The site on this target, an alphaproteobacterial MerR family copper efflux regulator, mixes arginine and lysine side chains with aromatic and aliphatic patches. A binder has to accommodate positive charge while covering nonpolar surface.

Target sequence: MHIGEAAKRSGVPAKTIRYYETIGLIAPTRRTAAGYRIYDDQAVHTLQFIQRARSLGFPVKQVGELLGLWRDRDRKSADVKALARAQIEEIDRRIAELREMRGTLEHLAARCHGDERPECPILADLAGESAGGDDGDRAEPAGARHHDPAVS

Starting minibinder, 92 residues: GGQRPTEEDLSFLAGLLILYAGPDDDDEDPAEEEAERRALREARERLRGARSPDEVYRIIFEVAEKYGLKSSEPDRQDREDAERQVEEIFRR

Co-folded model of the target and the binder:
Amino acid sequence: MHIGEAAKRSGVPAKTIRYYETIGLIAPTRRTAAGYRIYDDQAVHTLQFIQRARSLGFPVKQVGELLGLWRDRDRKSADVKALARAQIEEIDRRIAELREMRGTLEHLAARCHGDERPECPILADLAGESAGGDDGDRAEPAGARHHDPAVS
Amino acid sequence: GGQRPTEEDLSFLAGLLILYAGPDDDDEDPAEEEAERRALREARERLRGARSPDEVYRIIFEVAEKYGLKSSEPDRQDREDAERQVEEIFRR
Repeated sequence: MHIGEAAKRSGVPAKTIRYYETIGLIAPTRRTAAGYRIYDDQAVHTLQFIQRARSLGFPVKQVGELLGLWRDRDRKSADVKALARAQIEEIDRRIAELREMRGTLEHLAARCHGDERPECPILADLAGESAGGDDGDRAEPAGARHHDPAVS
Repeated sequence: GGQRPTEEDLSFLAGLLILYAGPDDDDEDPAEEEAERRALREARERLRGARSPDEVYRIIFEVAEKYGLKSSEPDRQDREDAERQVEEIFRR
């Protein structure tokens, strides 16, 4: 089947199939004399595997490793589990980063009156103008003093 | 120290051309396929000398423009994954 039908059957957009081909993740089953890509049912099954792995957040390089293990009749399930564990650790790291960002905004929002006055701790922090910071304990060279974000 | 991309890195970096400037439709046009192949070959060659993420994106968009490839919006997951991987290549 041509790339358009393969895209419909796999749920992977044709552009994404071309991208996967260019980076070596997949190849068409063959090309016609005119150069059109042809995919068989196995190629569609492979695209569905890739789509599912990507939906779990696996980066493209790890999807390549998963494909290799899927095709390897002598594979060890421990190797697949190790890739899943690495992805879980990455997800946990991102959750921690998002929690930190949320905490910073919650703190700044709690200090903002949320009224018609122009004073805004949120904008001051984004601009690097926050009053009172730990670095304020250490004097800067003569001529200038500025405030870092509030301490602890 | 700016590191140069490996051959494996070059395959991935050249793929950015398709991600940002590949055809969006499921129709194949032999003339567009030929332009794409020439663009990929030139991009891969120029990317050998890339020393930073900014140089990578400059090369990709310059090559896309040179060969008349139209910009297209990548899937968000693919874009974020690619951006992270580009950063990693030059962090080492």

All structures and effects on binding here are computed estimates, untested by experiment. Each variant is made from and compared with the parent, the best design so far, and its replacements carry forward only if it improves on that parent.

## Variant 1

The Pro23Val/Asp81Gln variant is predicted to bind less tightly than the parent. In binder helix 4, Asp81 forms a salt bridge with target Arg54 and a hydrogen bond to the Val60 backbone. Gln81 has only neutral hydrogen bonds, to Arg54 and the Phe58 backbone, which may compensate poorly. Loop position 23 stays marginal.

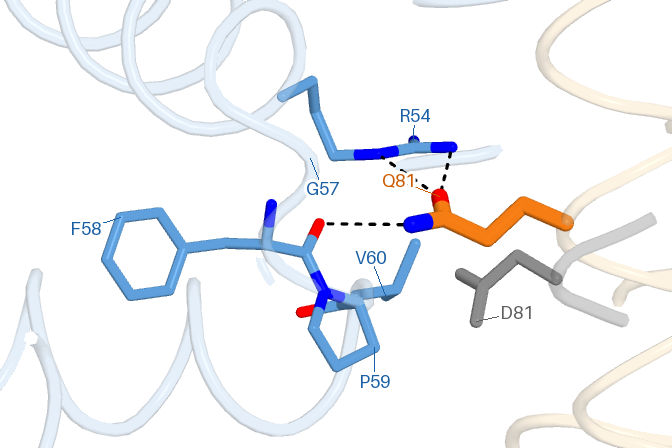
Asp81Gln near target Arg54, Phe58 and Val60, with the old side chain gray, the new one orange and target residues blue. Here and below, any dashes link polar atoms that lie close in one sampled model; the description keeps to bonds found in a majority of the models.

## Variant 2

Leu40Gln/Asp78Arg renders the binder far less sticky in the model. The parent's Leu40 rests against target Thr22, and its Asp78 pairs with target Arg54. The variant has no reliable modeled placement, so charge repulsion at Arg54 and lost packing are only conjectures.

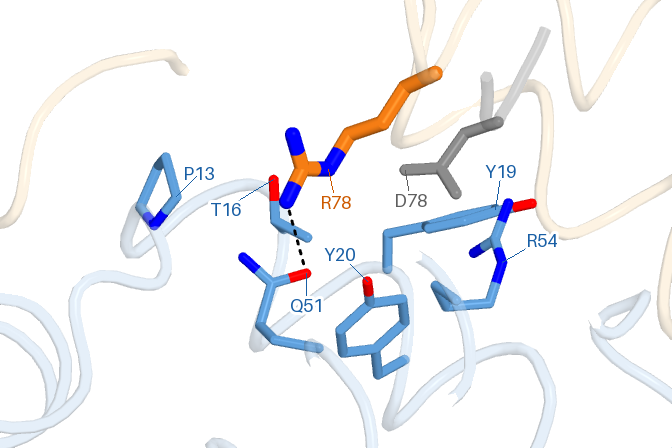
Asp78Arg near target Thr16, Tyr19 and Arg54.

## Variant 3

For Ile18Gln/Asp81Val, binding is expected to fall sharply. In binder helix 1, Ile18 lies against target Arg18, Tyr19 and Thr22; Gln18 keeps the first two contacts and hydrogen-bonds to Thr22. Val81 gives up the aspartate's interactions without finding a stable partner, perhaps because it is both short and uncharged.

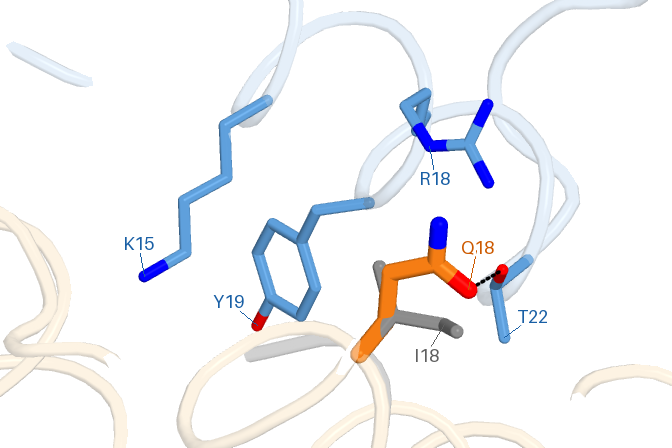
Ile18Gln near target Arg18, Tyr19 and Thr22.

## Variant 4

After Glu28Ser/Gln77Leu, the binder is predicted to bind more loosely. From a binder loop, Glu28 contacts target Ile3 and Tyr36 and holds target Arg37 by a salt bridge and a backbone hydrogen bond. Ser28 offers just a hydrogen bond to target Arg18, while Leu77 loses the glutamine's bond to the target Arg54 backbone. Either loss could matter.

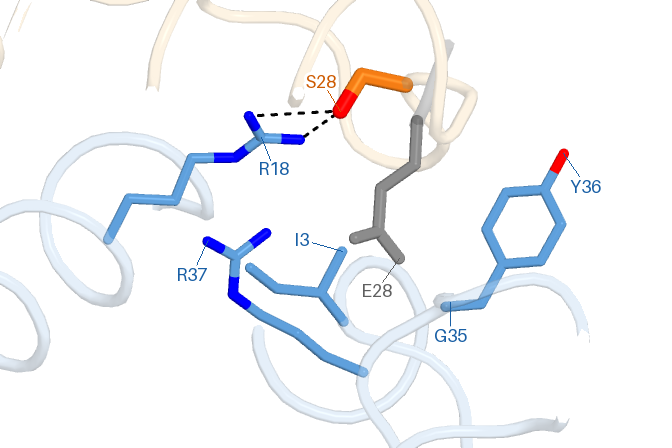
Glu28Ser near target Ile3, Arg18, Tyr36 and Arg37.

## Variant 5

Ser11Lys/Glu33Asp leaves predicted binding about as tight as the parent's. Lys11 settles against target Ile23, which serine only grazes. In binder helix 2, the shorter Asp33 keeps the salt bridge to target Arg37 but drops the one to Arg18. The changes may offset each other, or both be minor.

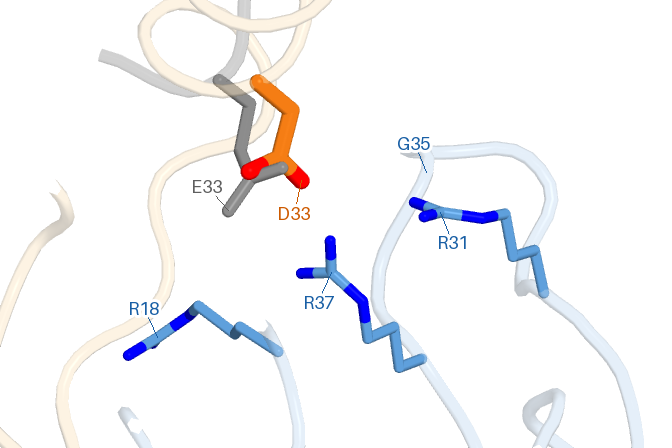
Glu33Asp near target Arg18, Arg31 and Arg37.

## Variant 6

With Gly22Ala/Ala82Pro in place, the binder is expected to bind worse. Both positions only brush the target before and after, but binder Gln77 loses target Arg54 and binder Glu33 trades target Arg18 for Arg31. Proline in helix 4, or the loss of a flexible loop glycine, may disturb the backbone.

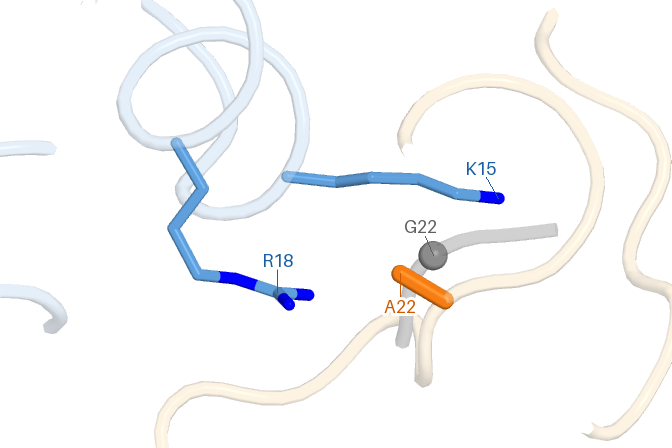
Gly22Ala near target Lys15 and Arg18.

## Variant 7

The Asp27His/Asp81Phe variant is predicted to bind more tightly than the parent. Phe81 gives up the salt bridge but spreads its ring across target Tyr19, Arg54, Pro59, Val60 and Val63, suggesting that nonpolar coverage can outweigh a charge pair here. His27 adds a backbone hydrogen bond to target Arg18, so the credit may be shared. This variant becomes the parent.

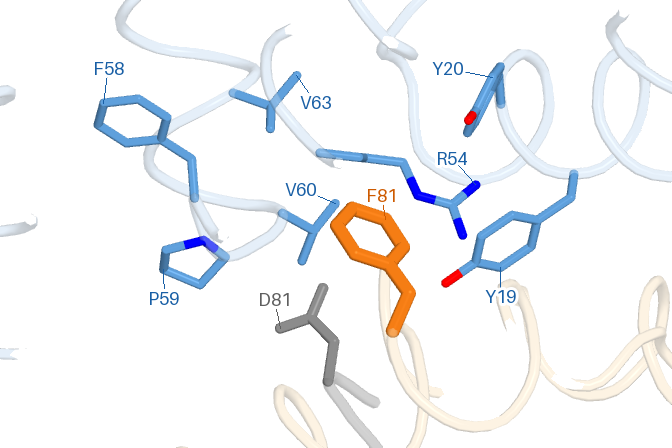
Asp81Phe near target Tyr19, Arg54, Pro59, Val60 and Val63.

## Variant 8

Ile18Lys/Glu28Leu makes the modeled binder far less sticky. Lys18 stops packing against target Arg18 and brings a positive charge near target Arg37. Leu28 abandons the glutamate's whole network, so that arginine loses an acidic partner just as it gains a presumably repulsive neighbor.

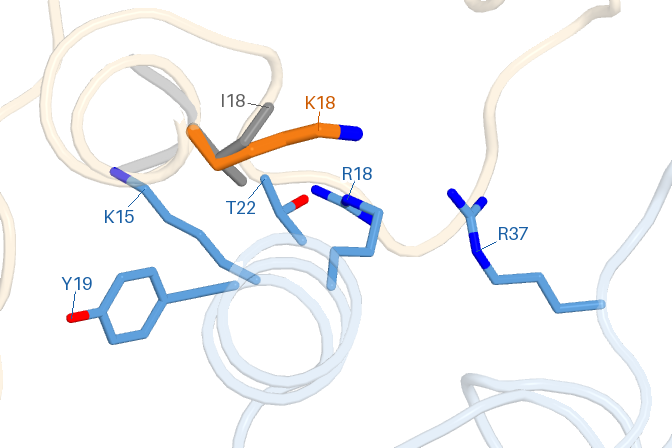
Ile18Lys near target Arg18, Tyr19, Thr22 and Arg37.

## Variant 9

For Phe81Tyr/Arg84Tyr, the model expects binding to hold. Tyr81 loses target Tyr19 and Val63, but keeps the other packing and hydrogen-bonds to the target backbone at Phe58 and Val60. Tyr84 exchanges a bond to the target Gly57 backbone for packing and hydrogen bonding with Arg94. The trades appear even, and the parent stays.

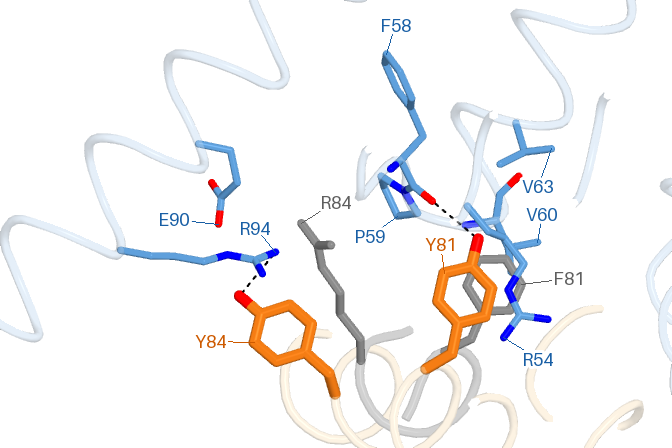
Phe81Tyr/Arg84Tyr near target Arg54, Phe58, Val60 and Arg94.

## Variant 10

After Leu19Ala/Glu28Thr, the binder is predicted to bind much more loosely. Ala19 retains leucine's backbone hydrogen bond to target Lys15 and its contact with Tyr19. Thr28, however, only skims target Tyr36, and binder Asp24 loses its salt bridge to Lys15. A weakened grip by the acidic loop is a plausible cause.

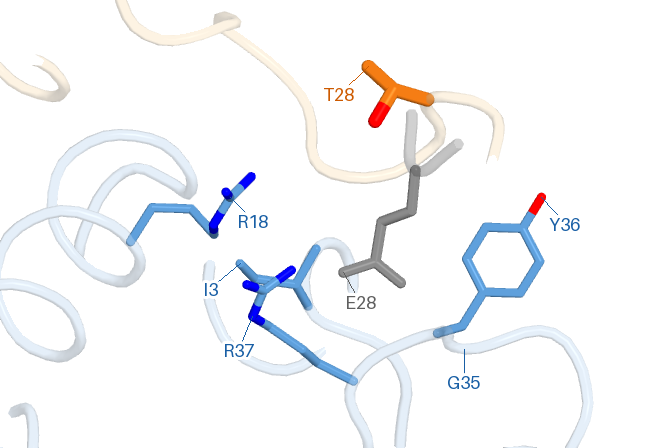
Glu28Thr near target Ile3, Tyr36 and Arg37.

## Variant 11

Asp26Tyr/Pro74Tyr is expected to make a looser binder than the parent. Loop position 26 shifts from target Gly4 to Ile3, and position 74 remains at the fringe of target Lys15. Binder Asp25 loses a backbone hydrogen bond, but salt bridges appear elsewhere, so the contacts give no clear explanation.

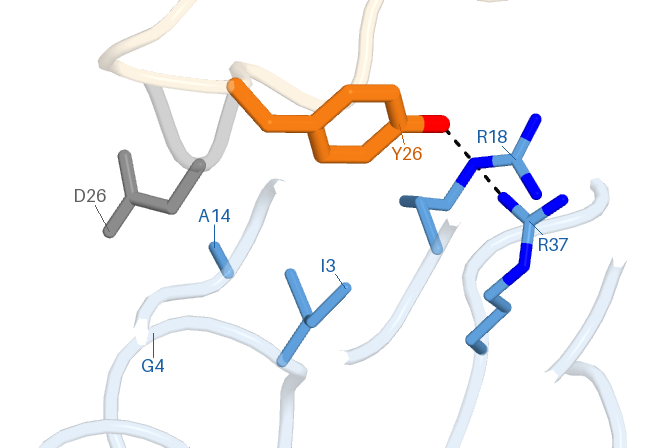
Asp26Tyr near target Ile3 and Gly4.

## Variant 12

With Phe12Val/Leu16Ile in place, the binder is predicted to bind better. In helix 1, Phe12 contacts target Ile23, Val60 and Lys61, whereas Val12 keeps only Val60; position 16 stays peripheral. Binder Pro23, Glu73 and Gln85 gain contacts with target Arg18, Lys15 and Pro59, respectively, so the reshaped helix surface may let the binder seat more closely. This variant becomes the parent.

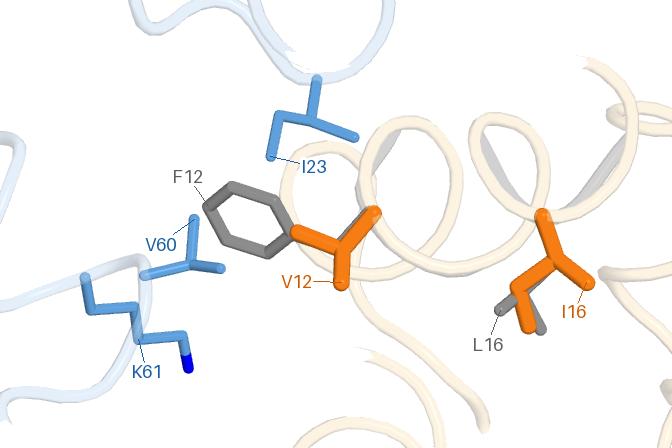
Phe12Val/Leu16Ile near target Ile23, Val60 and Lys61.

## Variant 13

The Phe81His/Arg84Val variant is predicted to bind far less tightly than the parent. His81 still meets target Tyr19, Arg54 and Val60 but loses Pro59, and its smaller, more polar ring may suit this patch poorly. Val84 removes a like-charge approach to target Arg94 but makes no lasting contact of its own.

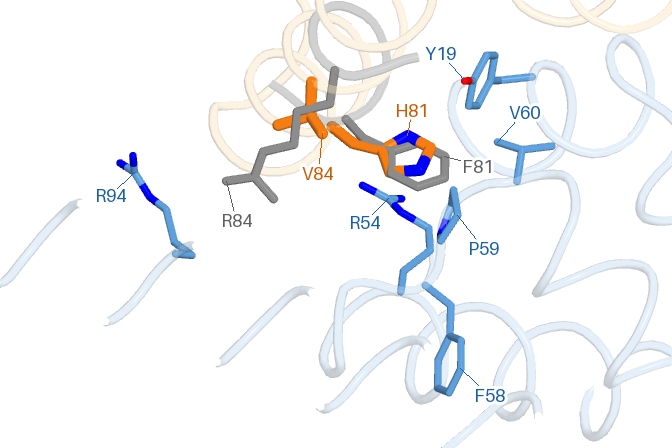
Phe81His/Arg84Val near target Tyr19, Pro59, Val60 and Arg94.

## Variant 14

Glu33Asp/Gln85Leu renders the binder much less sticky in the model. Asp33 keeps the salt bridges to target Arg31 and Arg37 and adds Arg18. Leu85 loses glutamine's packing on target Pro59 and Val60 and its hydrogen bond to the Val60 backbone. Because Glu33Asp appears tolerated in variant 5, position 85 is the likelier cause.

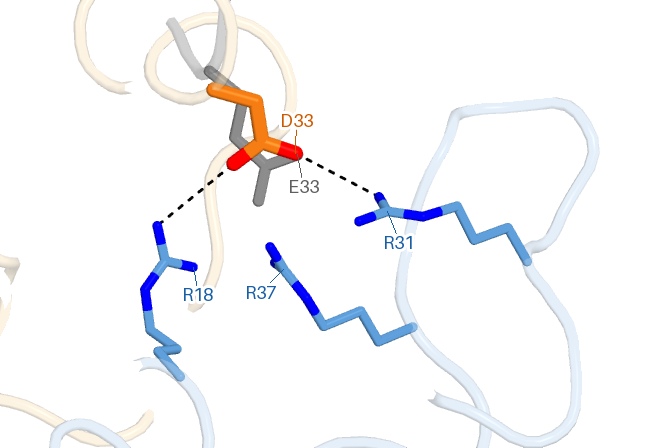
Glu33Asp near target Arg18, Arg31 and Arg37.

## Variant 15

For Val12Tyr/Asp78Glu, binding is expected to fall. Glu78 preserves the salt bridge to target Arg54 but loses the hydrogen bond to Thr16. Tyr12 reaches target Ile23, yet the contacts that binder Glu73 and Gln85 gain in variant 12 disappear, consistent with a bulky ring hindering the fit.

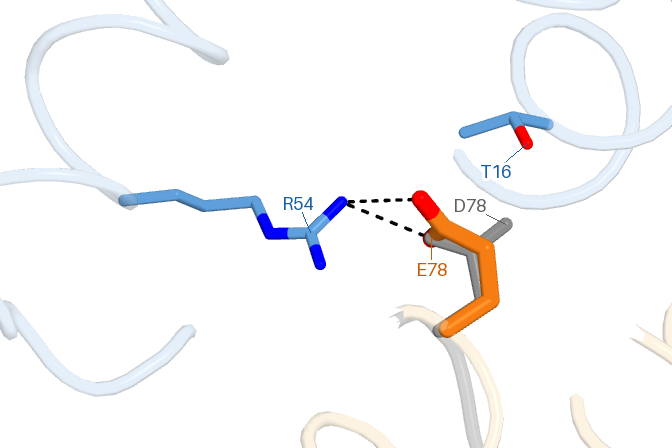
Asp78Glu near target Thr16 and Arg54.

## Variant 16

After Asp9Ser/His27Gln, the binder is predicted to bind about as before. Position 9 has no persistent target contact with either residue, and glutamine, like histidine, only brushes target Arg18. This hints that the predicted gain in variant 7 owes more to Phe81 than to His27.

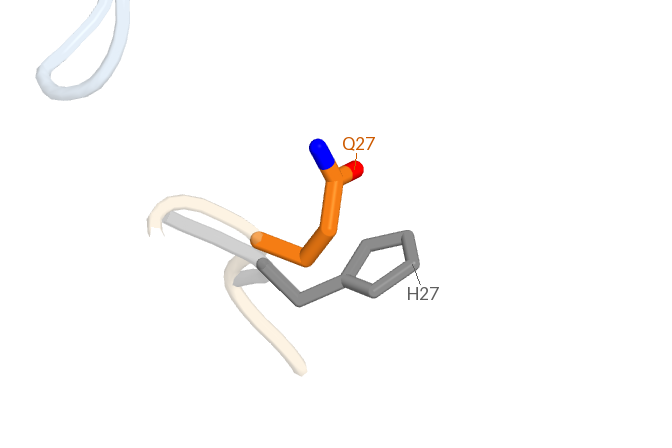
His27Gln, with no target residue close enough to be drawn.

## Variant 17

Leu19Glu/Glu88Asp is expected to make a much looser binder. Glu19 keeps leucine's contacts with target Lys15 and Tyr19 but gains no salt bridge, so its charge may sit uncompensated beside the aromatic ring. Asp88 loses only a glancing contact with target Pro59.

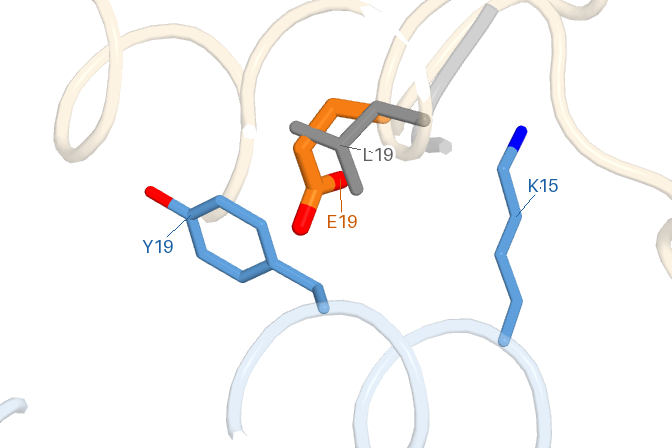
Leu19Glu near target Lys15 and Tyr19.

## Variant 18

With Leu19Asn/Pro30Met in place, the binder is predicted to bind worse. Asn19 still meets target Tyr19 but loses the backbone hydrogen bond to Lys15, and Met30 gives up proline's packing against target Tyr36. Binder Asp24, Asp26 and Glu28 also shed contacts, suggesting that the acidic loop shifts.

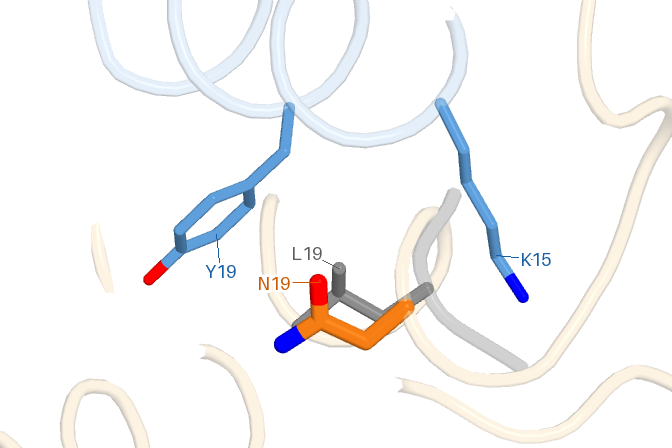
Leu19Asn near target Lys15 and Tyr19.

## What the target asks of a binder

The best design is variant 12, which carries Phe12Val/Leu16Ile/Asp27His/Asp81Phe. It has a confidently modeled interface and is predicted to bind far better than the starting design.

Final sequence: GGQRPTEEDLSVLAGILILYAGPDDDHEDPAEEEAERRALREARERLRGARSPDEVYRIIFEVAEKYGLKSSEPDRQDREFAERQVEEIFRR

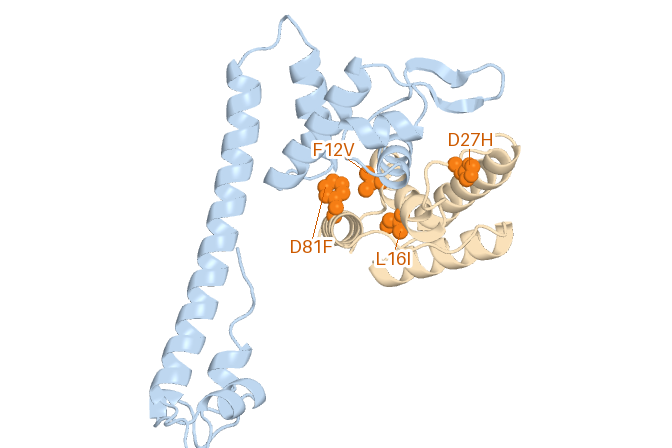
The final complex, with the target pale blue, the binder pale orange and side chains that differ from the start as orange spheres.

Every variant pairs two replacements, so preferences at single positions are inferences. The predictions favor phenylalanine or tyrosine at binder position 81, covering target Arg54, Pro59 and Val60, with Gln85 nearby to bond to the Val60 backbone. In binder helix 1, they favor compact Val12 alongside Ile16, and nonpolar Ile18 and Leu19 against target Tyr19.

Around this packing, they favor binder acids that meet the target's positive charges: Asp24 at Lys15, Glu28 at Arg37, glutamate or perhaps aspartate at 33 near Arg31 and Arg37, and Asp78 at Arg54 and Thr16. Binder positions 9 and 27 appear tolerant.

The predictions argue against removing Glu28, placing positive charge at binder positions 18 or 78, making position 19 small or polar, putting valine, glutamine or histidine at 81, and introducing proline at 82 in helix 4.